Mutations at the interface of a nanobody designed against Vespula profilin

Target, profilin from Vespula: MAMLVGQQPLSAVFKIVTLWVSKEELAKLVQGFAEQDILTSSGVTLAGNRYIYLSGTDRVIRAKLGKVGVHCMKTTQAVVVSLYEDPIQPQQAASVVEKLGDYLVSCGY

Starting nanobody: EVQLVESGGGLVQAGESLRLSCAASGSLDGYLLLGWYRQPPGKQREGVAAILLLGVIVYAESVKGRFAISKANAKNTVYLQMNSLRPEDTAVYYCKVLVRPRDYWGQGTQVTVSS

Co-folded model of the target and the binder:
Amino acid sequence: MAMLVGQQPLSAVFKIVTLWVSKEELAKLVQGFAEQDILTSSGVTLAGNRYIYLSGTDRVIRAKLGKVGVHCMKTTQAVVVSLYEDPIQPQQAASVVEKLGDYLVSCGY
Amino acid sequence: EVQLVESGGGLVQAGESLRLSCAASGSLDGYLLLGWYRQPPGKQREGVAAILLLGVIVYAESVKGRFAISKANAKNTVYLQMNSLRPEDTAVYYCKVLVRPRDYWGQGTQVTVSS
Repeated sequence: MAMLVGQQPLSAVFKIVTLWVSKEELAKLVQGFAEQDILTSSGVTLAGNRYIYLSGTDRVIRAKLGKVGVHCMKTTQAVVVSLYEDPIQPQQAASVVEKLGDYLVSCGY
Repeated sequence: EVQLVESGGGLVQAGESLRLSCAASGSLDGYLLLGWYRQPPGKQREGVAAILLLGVIVYAESVKGRFAISKANAKNTVYLQMNSLRPEDTAVYYCKVLVRPRDYWGQGTQVTVSS
């Protein structure tokens, strides 16, 4: 299952949410792309569930809670979030997120 | 395996309208992205409009207010209504569908807008 959570700008709001992610959770996630120590110490919280940080770059964050994996990708104006579990492999989730993120970038997001 | 067939392209005058269709050979249930790219002459392919999962619609800024994307679930078909066409809308328009884990592309349909 994939979830897309939009980030500013004011003219474009992306809400693809099967979960209600709080404003605070989104802000912390966005900050975590630049300051990964925040996520390594407190985890990645989405809709009240705390996922254990696994790895990341300035554009990608990966986390896990039990059987559920999380793959996040930052674009210019959005964050694409995917929650997945078996039989979906981590690389498959990453591919889907990247394809969605690439499309958003191609449209200027 | 899904095959996509675009139709509706052609030559029109600036200010006119066209409706592009993308018919899929199989079900689009569970789609993550149903959308359109275009490739203007001598330029890179660019996104135009898409319906993302959960029905979220996105448009490139250059087409907002002029183009409208929709789908007919019973027909496995995605539409792009293009109004107030401009010469800079001239391009080959490609349908793209992402139905996990694969993406599928149509072969493209030419849209030419003369001044």

The site centers on a profilin helix bearing V96, K99, L100 and Y103. Nanobody residues L33, Y37, A50 and V58 surround target Y103, which also hydrogen-bonds to the framework backbone. Nearby, nanobody L32 rests on target V96, L98 on target K99 and L100, and L54 on target T18.

Numbering runs sequentially along each chain rather than by an antibody scheme, and all mutations are in the nanobody. Every structure and effect on binding described here is computed, and none is measured. Each candidate derives from, and is compared with, the working design, the best sequence so far.

Candidate 1, L53R with L54I, gives a large predicted loss. In CDR2, L53 grazes target A2, I16 and L100 while L54 lies on target T18, but the mutant cannot be placed reliably. A charge beside nonpolar residues is a plausible cause, although the isoleucine may contribute.

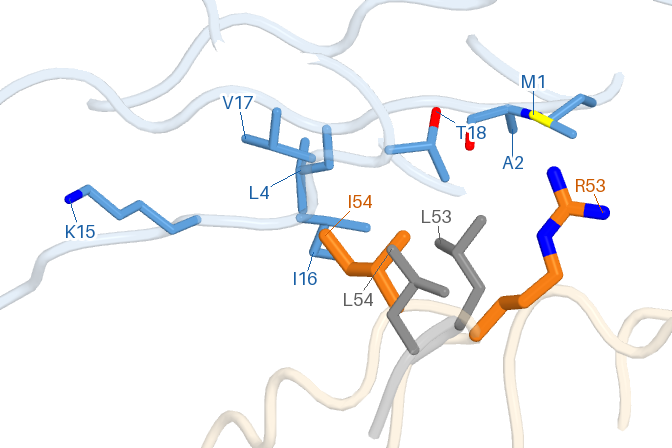
L53R and L54I overlaid on the earlier pose near target A2, I16 and T18, with old side chains gray, new ones orange and target residues blue. In every panel, a dashed line is a polar contact in that particular model; some don't hold up in repeat predictions, and the text doesn't count them.

Candidate 2 combines A50P and L53G and is computed to be strongly unfavorable. Nanobody A50 sits against target Y103, and no dependable binding mode emerges after the change. Proline may distort the neighboring backbone that hydrogen-bonds to this tyrosine, while glycine removes the leucine's light nonpolar contacts.

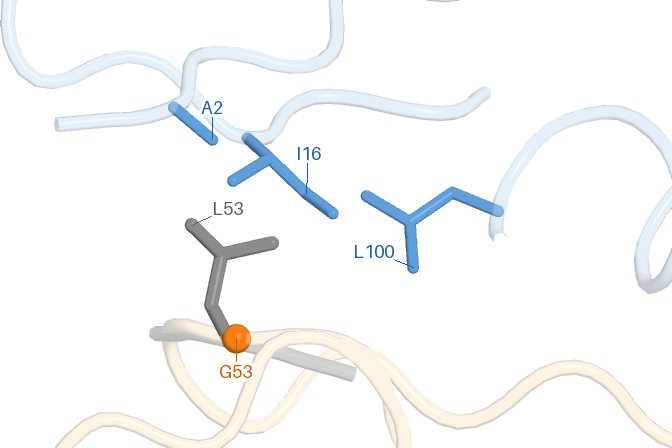
L53G overlaid on the earlier pose, with target A2, I16 and L100.

With L54F and R102Y in candidate 3, predicted binding is essentially unchanged. The phenylalanine keeps target T18 and also reaches I16, whereas the tyrosine in CDR3 gives up the arginine's faint contact with target K99. The added packing brings no evident net benefit, and neither mutation is kept.

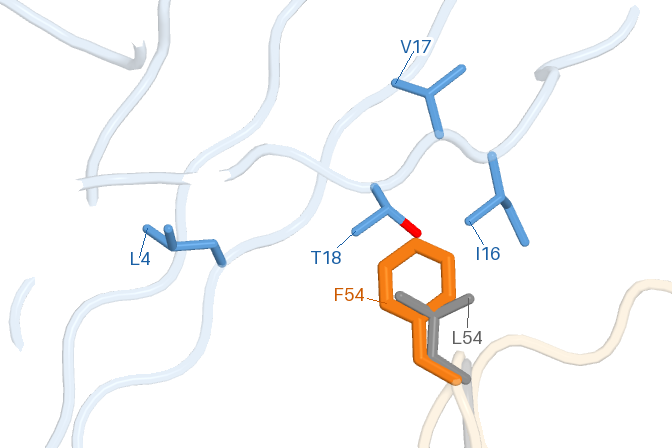
L54F near target I16 and T18, with the earlier nanobody overlaid on the new pose.

Predicted affinity falls sharply for candidate 4, L52Y with L54W. Nanobody L52 originally skims target L4, L100 and L104, and the mutant's position is uncertain. Two large rings may be more than this stretch of CDR2 can accommodate, even though phenylalanine appears tolerated at 54.

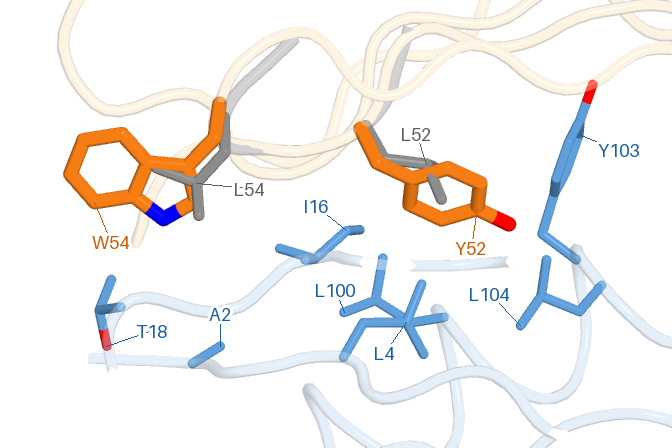
L52Y and L54W overlaid on the earlier pose, with target L4, T18, L100 and L104.

Candidate 5, L33F with Y59M, is predicted to be harmful. In CDR1, L33 fits against target L100 and Y103, where a rigid ring may crowd its neighbors. Nanobody Y59 bonds to target Y109 through its backbone, which methionine could in principle also do, but the mutant complex is too uncertain to tell.

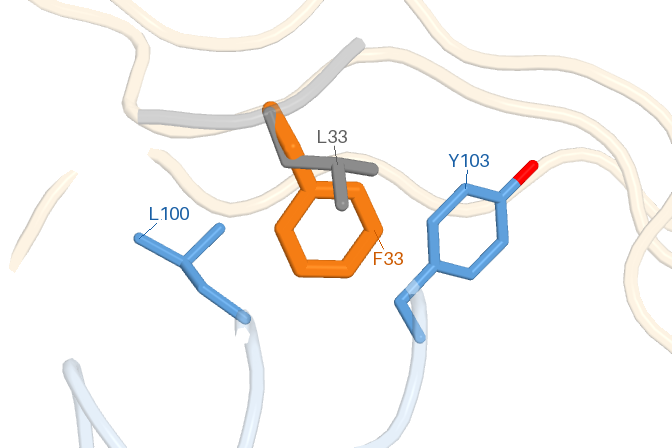
L33F beside target L100 and Y103.

Candidate 6 carries L52K and V58I, and predicted binding is greatly reduced. The lysine brings a charge toward three target leucines, while the isoleucine adds one carbon to a side chain touching target Y103. Burying the charge seems the likelier problem, though there is no trustworthy mutant structure to support this.

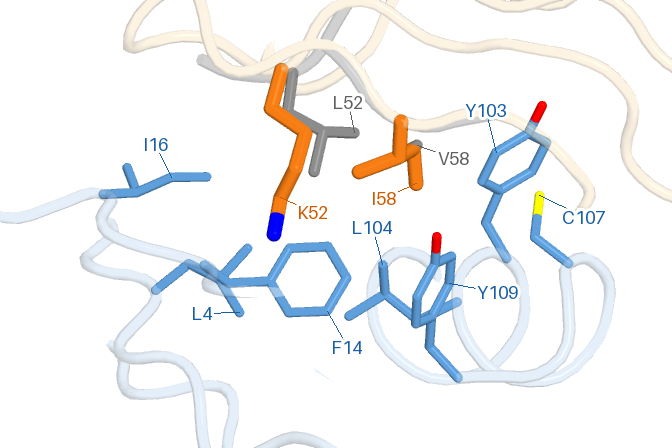
L52K and V58I overlaid on the earlier pose, with target L4, Y103 and L104.

L32T and L54I, in candidate 7, produce a large predicted loss. The nanobody no longer settles into a clear orientation. Threonine is shorter and more polar than leucine and may cover target V96 poorly, while isoleucine branches closer to the backbone and may fit target T18 less well.

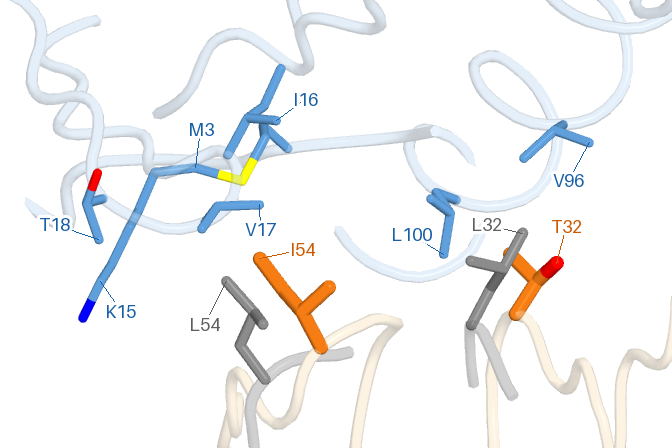
L32T and L54I with target I16, T18 and V96.

Candidate 8, L33A with L54G, is computed to be highly unfavorable. Both mutations strip away side chains that meet the target, the first at L100 and Y103 and the second at T18. The lost packing could explain why no convincing complex forms.

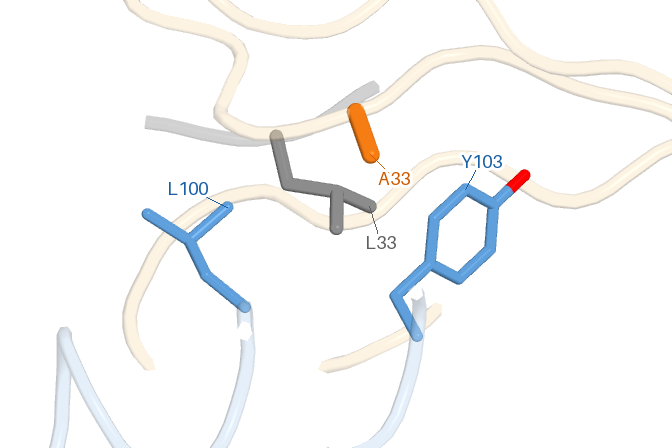
L33A beside target L100 and Y103.

Candidate 9 pairs L53F with V58I, and predicted binding is improved. Where the leucine made only glancing contacts, F53 presses against target V5 and L100. Nanobody I58 retains target Y103 and extends to C107 and Y109. Both larger nonpolar side chains appear to fill available space, so neither can be credited alone. This becomes the working design, and its tolerance of V58I points to L52K as the liability in candidate 6.

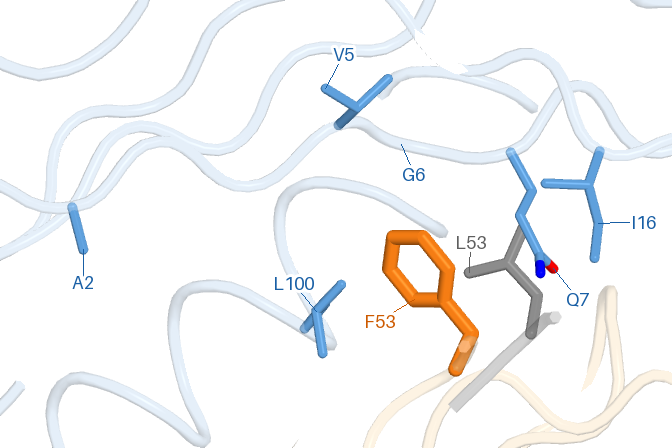
L53F among target A2, V5, I16 and L100.

V56Y and P101R, in candidate 10, are predicted to be harmless but bring no gain. Nanobody position 56 has no persistent target contact with either side chain. In CDR3, the proline brushes target V96 and K99, whereas the arginine lies along I88 and V96. Despite this closer contact, the working design stays as it is.

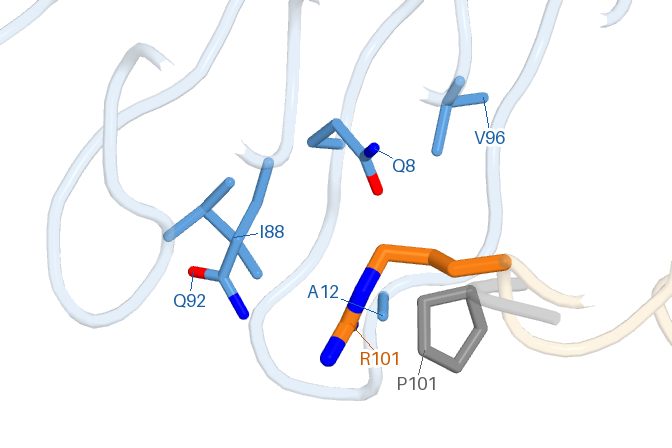
P101R near target I88, Q92 and V96.

Predicted affinity rises with candidate 11, R100I plus P101R. Nanobody position 100 trades light contacts with target P9, L10 and V96 for equally light ones with I88, Q92 and V96, and R101 just reaches target Q92. These contacts do not explain the gain, although isoleucine may suit the largely nonpolar surroundings better than arginine. Both mutations are carried forward.

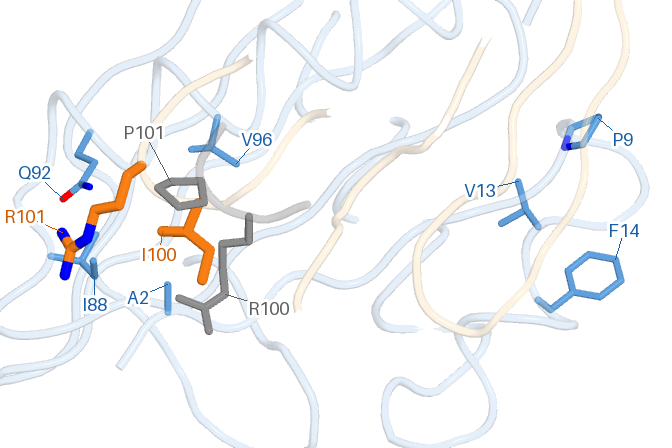
R100I and P101R with target P9, I88, Q92 and V96.

Candidate 12, A50S with V56L, is predicted to be very harmful. Nanobody V56 only skirts target Q8, whereas A50 directly meets target Y103. A serine hydroxyl may be costly to bury against that ring, but the mutant has no well-defined placement and the two effects cannot be separated.

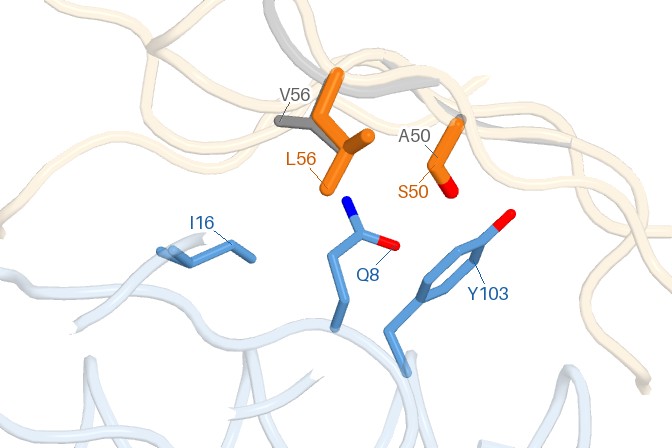
A50S and V56L overlaid on the earlier pose, with target Q8, I16 and Y103.

For candidate 13, L33W with G35M, predicted affinity falls steeply. Nanobody L33 lies against target L100 and Y103, and G35 is just within reach of the same tyrosine. Enlarging both probably takes up the room the tyrosine needs, consistent with the lack of a reliable complex.

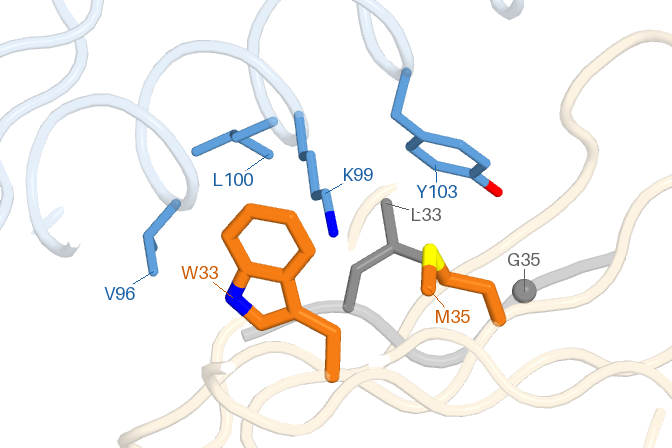
L33W and G35M near target V96, K99, L100 and Y103.

Candidate 14 introduces L33F and L52R and shows a large predicted loss. Its binding mode is unresolved. The ring again alters the contact with target L100 and Y103, and the arginine replaces a leucine bordering target L100 and L104. As with lysine at 52, a charge may be poorly suited to this nonpolar patch.

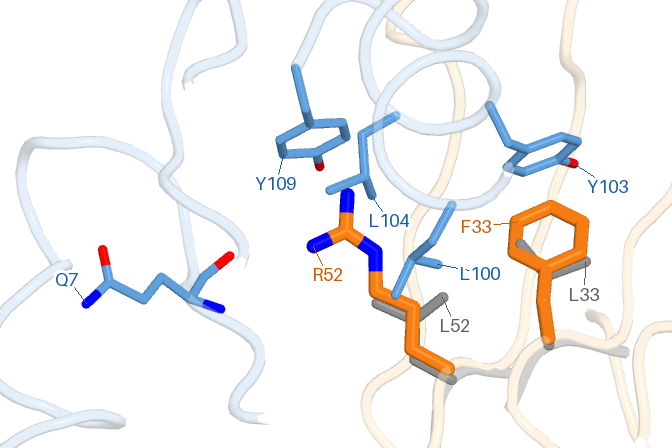
L33F and L52R overlaid on the earlier pose, with target L100, Y103 and L104.

G35R and F53G, in candidate 15, are computed to be strongly unfavorable. Glycine removes the ring that now covers target L4, V5 and L100, and arginine adds bulk and charge beside target Y103. Either could account for the mutant's uncertain placement.

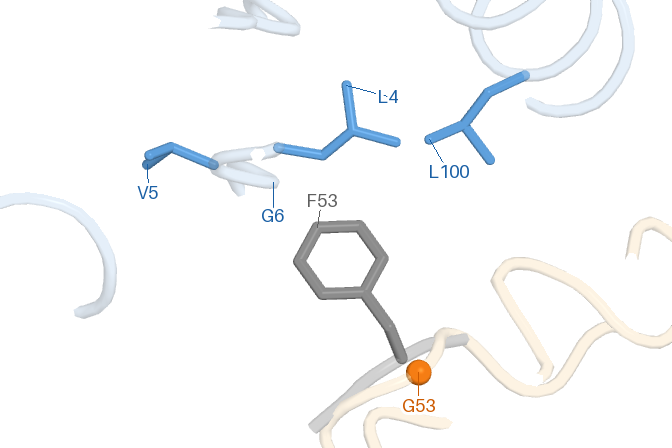
F53G overlaid on the earlier pose, with target L4, V5 and L100.

In candidate 16, L33I with R101Y, predicted binding is much reduced. Nanobody R101 has only a marginal contact with target Q92, while L33 sits centrally on target L100 and Y103. Isoleucine preserves size and hydrophobicity, so leucine's shape may matter, but without a credible mutant complex the new tyrosine cannot be excluded as the cause.

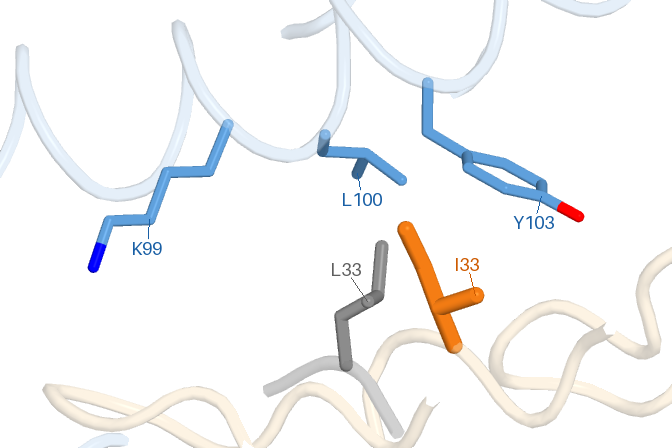
L33I beside target K99, L100 and Y103.

Candidate 17, L32I with K96I, yields a predicted gain. Nanobody L32 by now only grazes target V96, whereas I32 packs against both M3 and V96. Nanobody position 96 makes no lasting target contact before or after, so any effect there is probably indirect, perhaps through the shape of CDR3. Elsewhere, nanobody L98 gains packing with target V96 and nanobody I100 with target I88, while L33 loses its packing with target L100. Both mutations are kept.

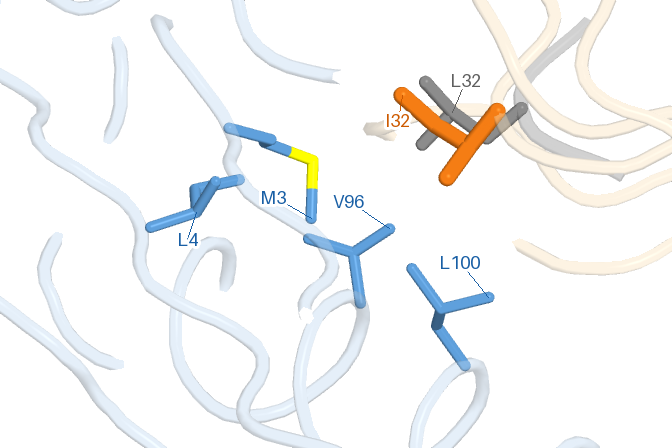
L32I with target M3, L4, V96 and L100.

The best design overall is candidate 17: EVQLVESGGGLVQAGESLRLSCAASGSLDGYILLGWYRQPPGKQREGVAAILFLGVIIYAESVKGRFAISKANAKNTVYLQMNSLRPEDTAVYYCIVLVIRRDYWGQGTQVTVSS

It carries L32I, L53F, V58I, K96I, R100I and P101R. Its predicted binding is far better than that of the starting nanobody, although the interface is modelled with only moderate confidence.

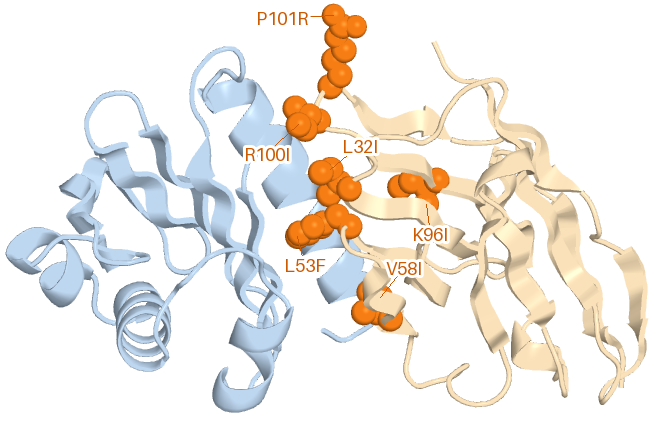
The final complex, with profilin pale blue, the nanobody pale orange and the side chains that differ from the start as orange spheres.

The predictions favor a binder that closely encloses target Y103, using leucine at 33, tyrosine at 37, alanine at 50 and isoleucine at 58, with glycine at 35 leaving room. Backbone hydrogen bonds support this core, from nanobody W36, V48 and A49 to target Y103, from G47 to target S106 and from Y59 to target Y109.

Around the core, they favor nonpolar coverage. Nanobody I32 covers target M3 and V96, the aromatic F53 covers target M3 and V5, and V56 meets target I16. In CDR3, L98 spans target V96, K99 and L100, I100 reaches target M1 and I88, and the acidic D103 forms a salt bridge with target K99.

The changes to avoid appear to be replacing nanobody L33, adding bulk at 35, placing proline or serine at 50, putting a positive charge or tyrosine at 52, and using arginine or glycine at 53 or threonine at 32. Because the mutations come in pairs, these single-position preferences remain inferences. Overall, the predictions favor preserving the pocket around target Y103 and extending hydrophobic contact at its edges.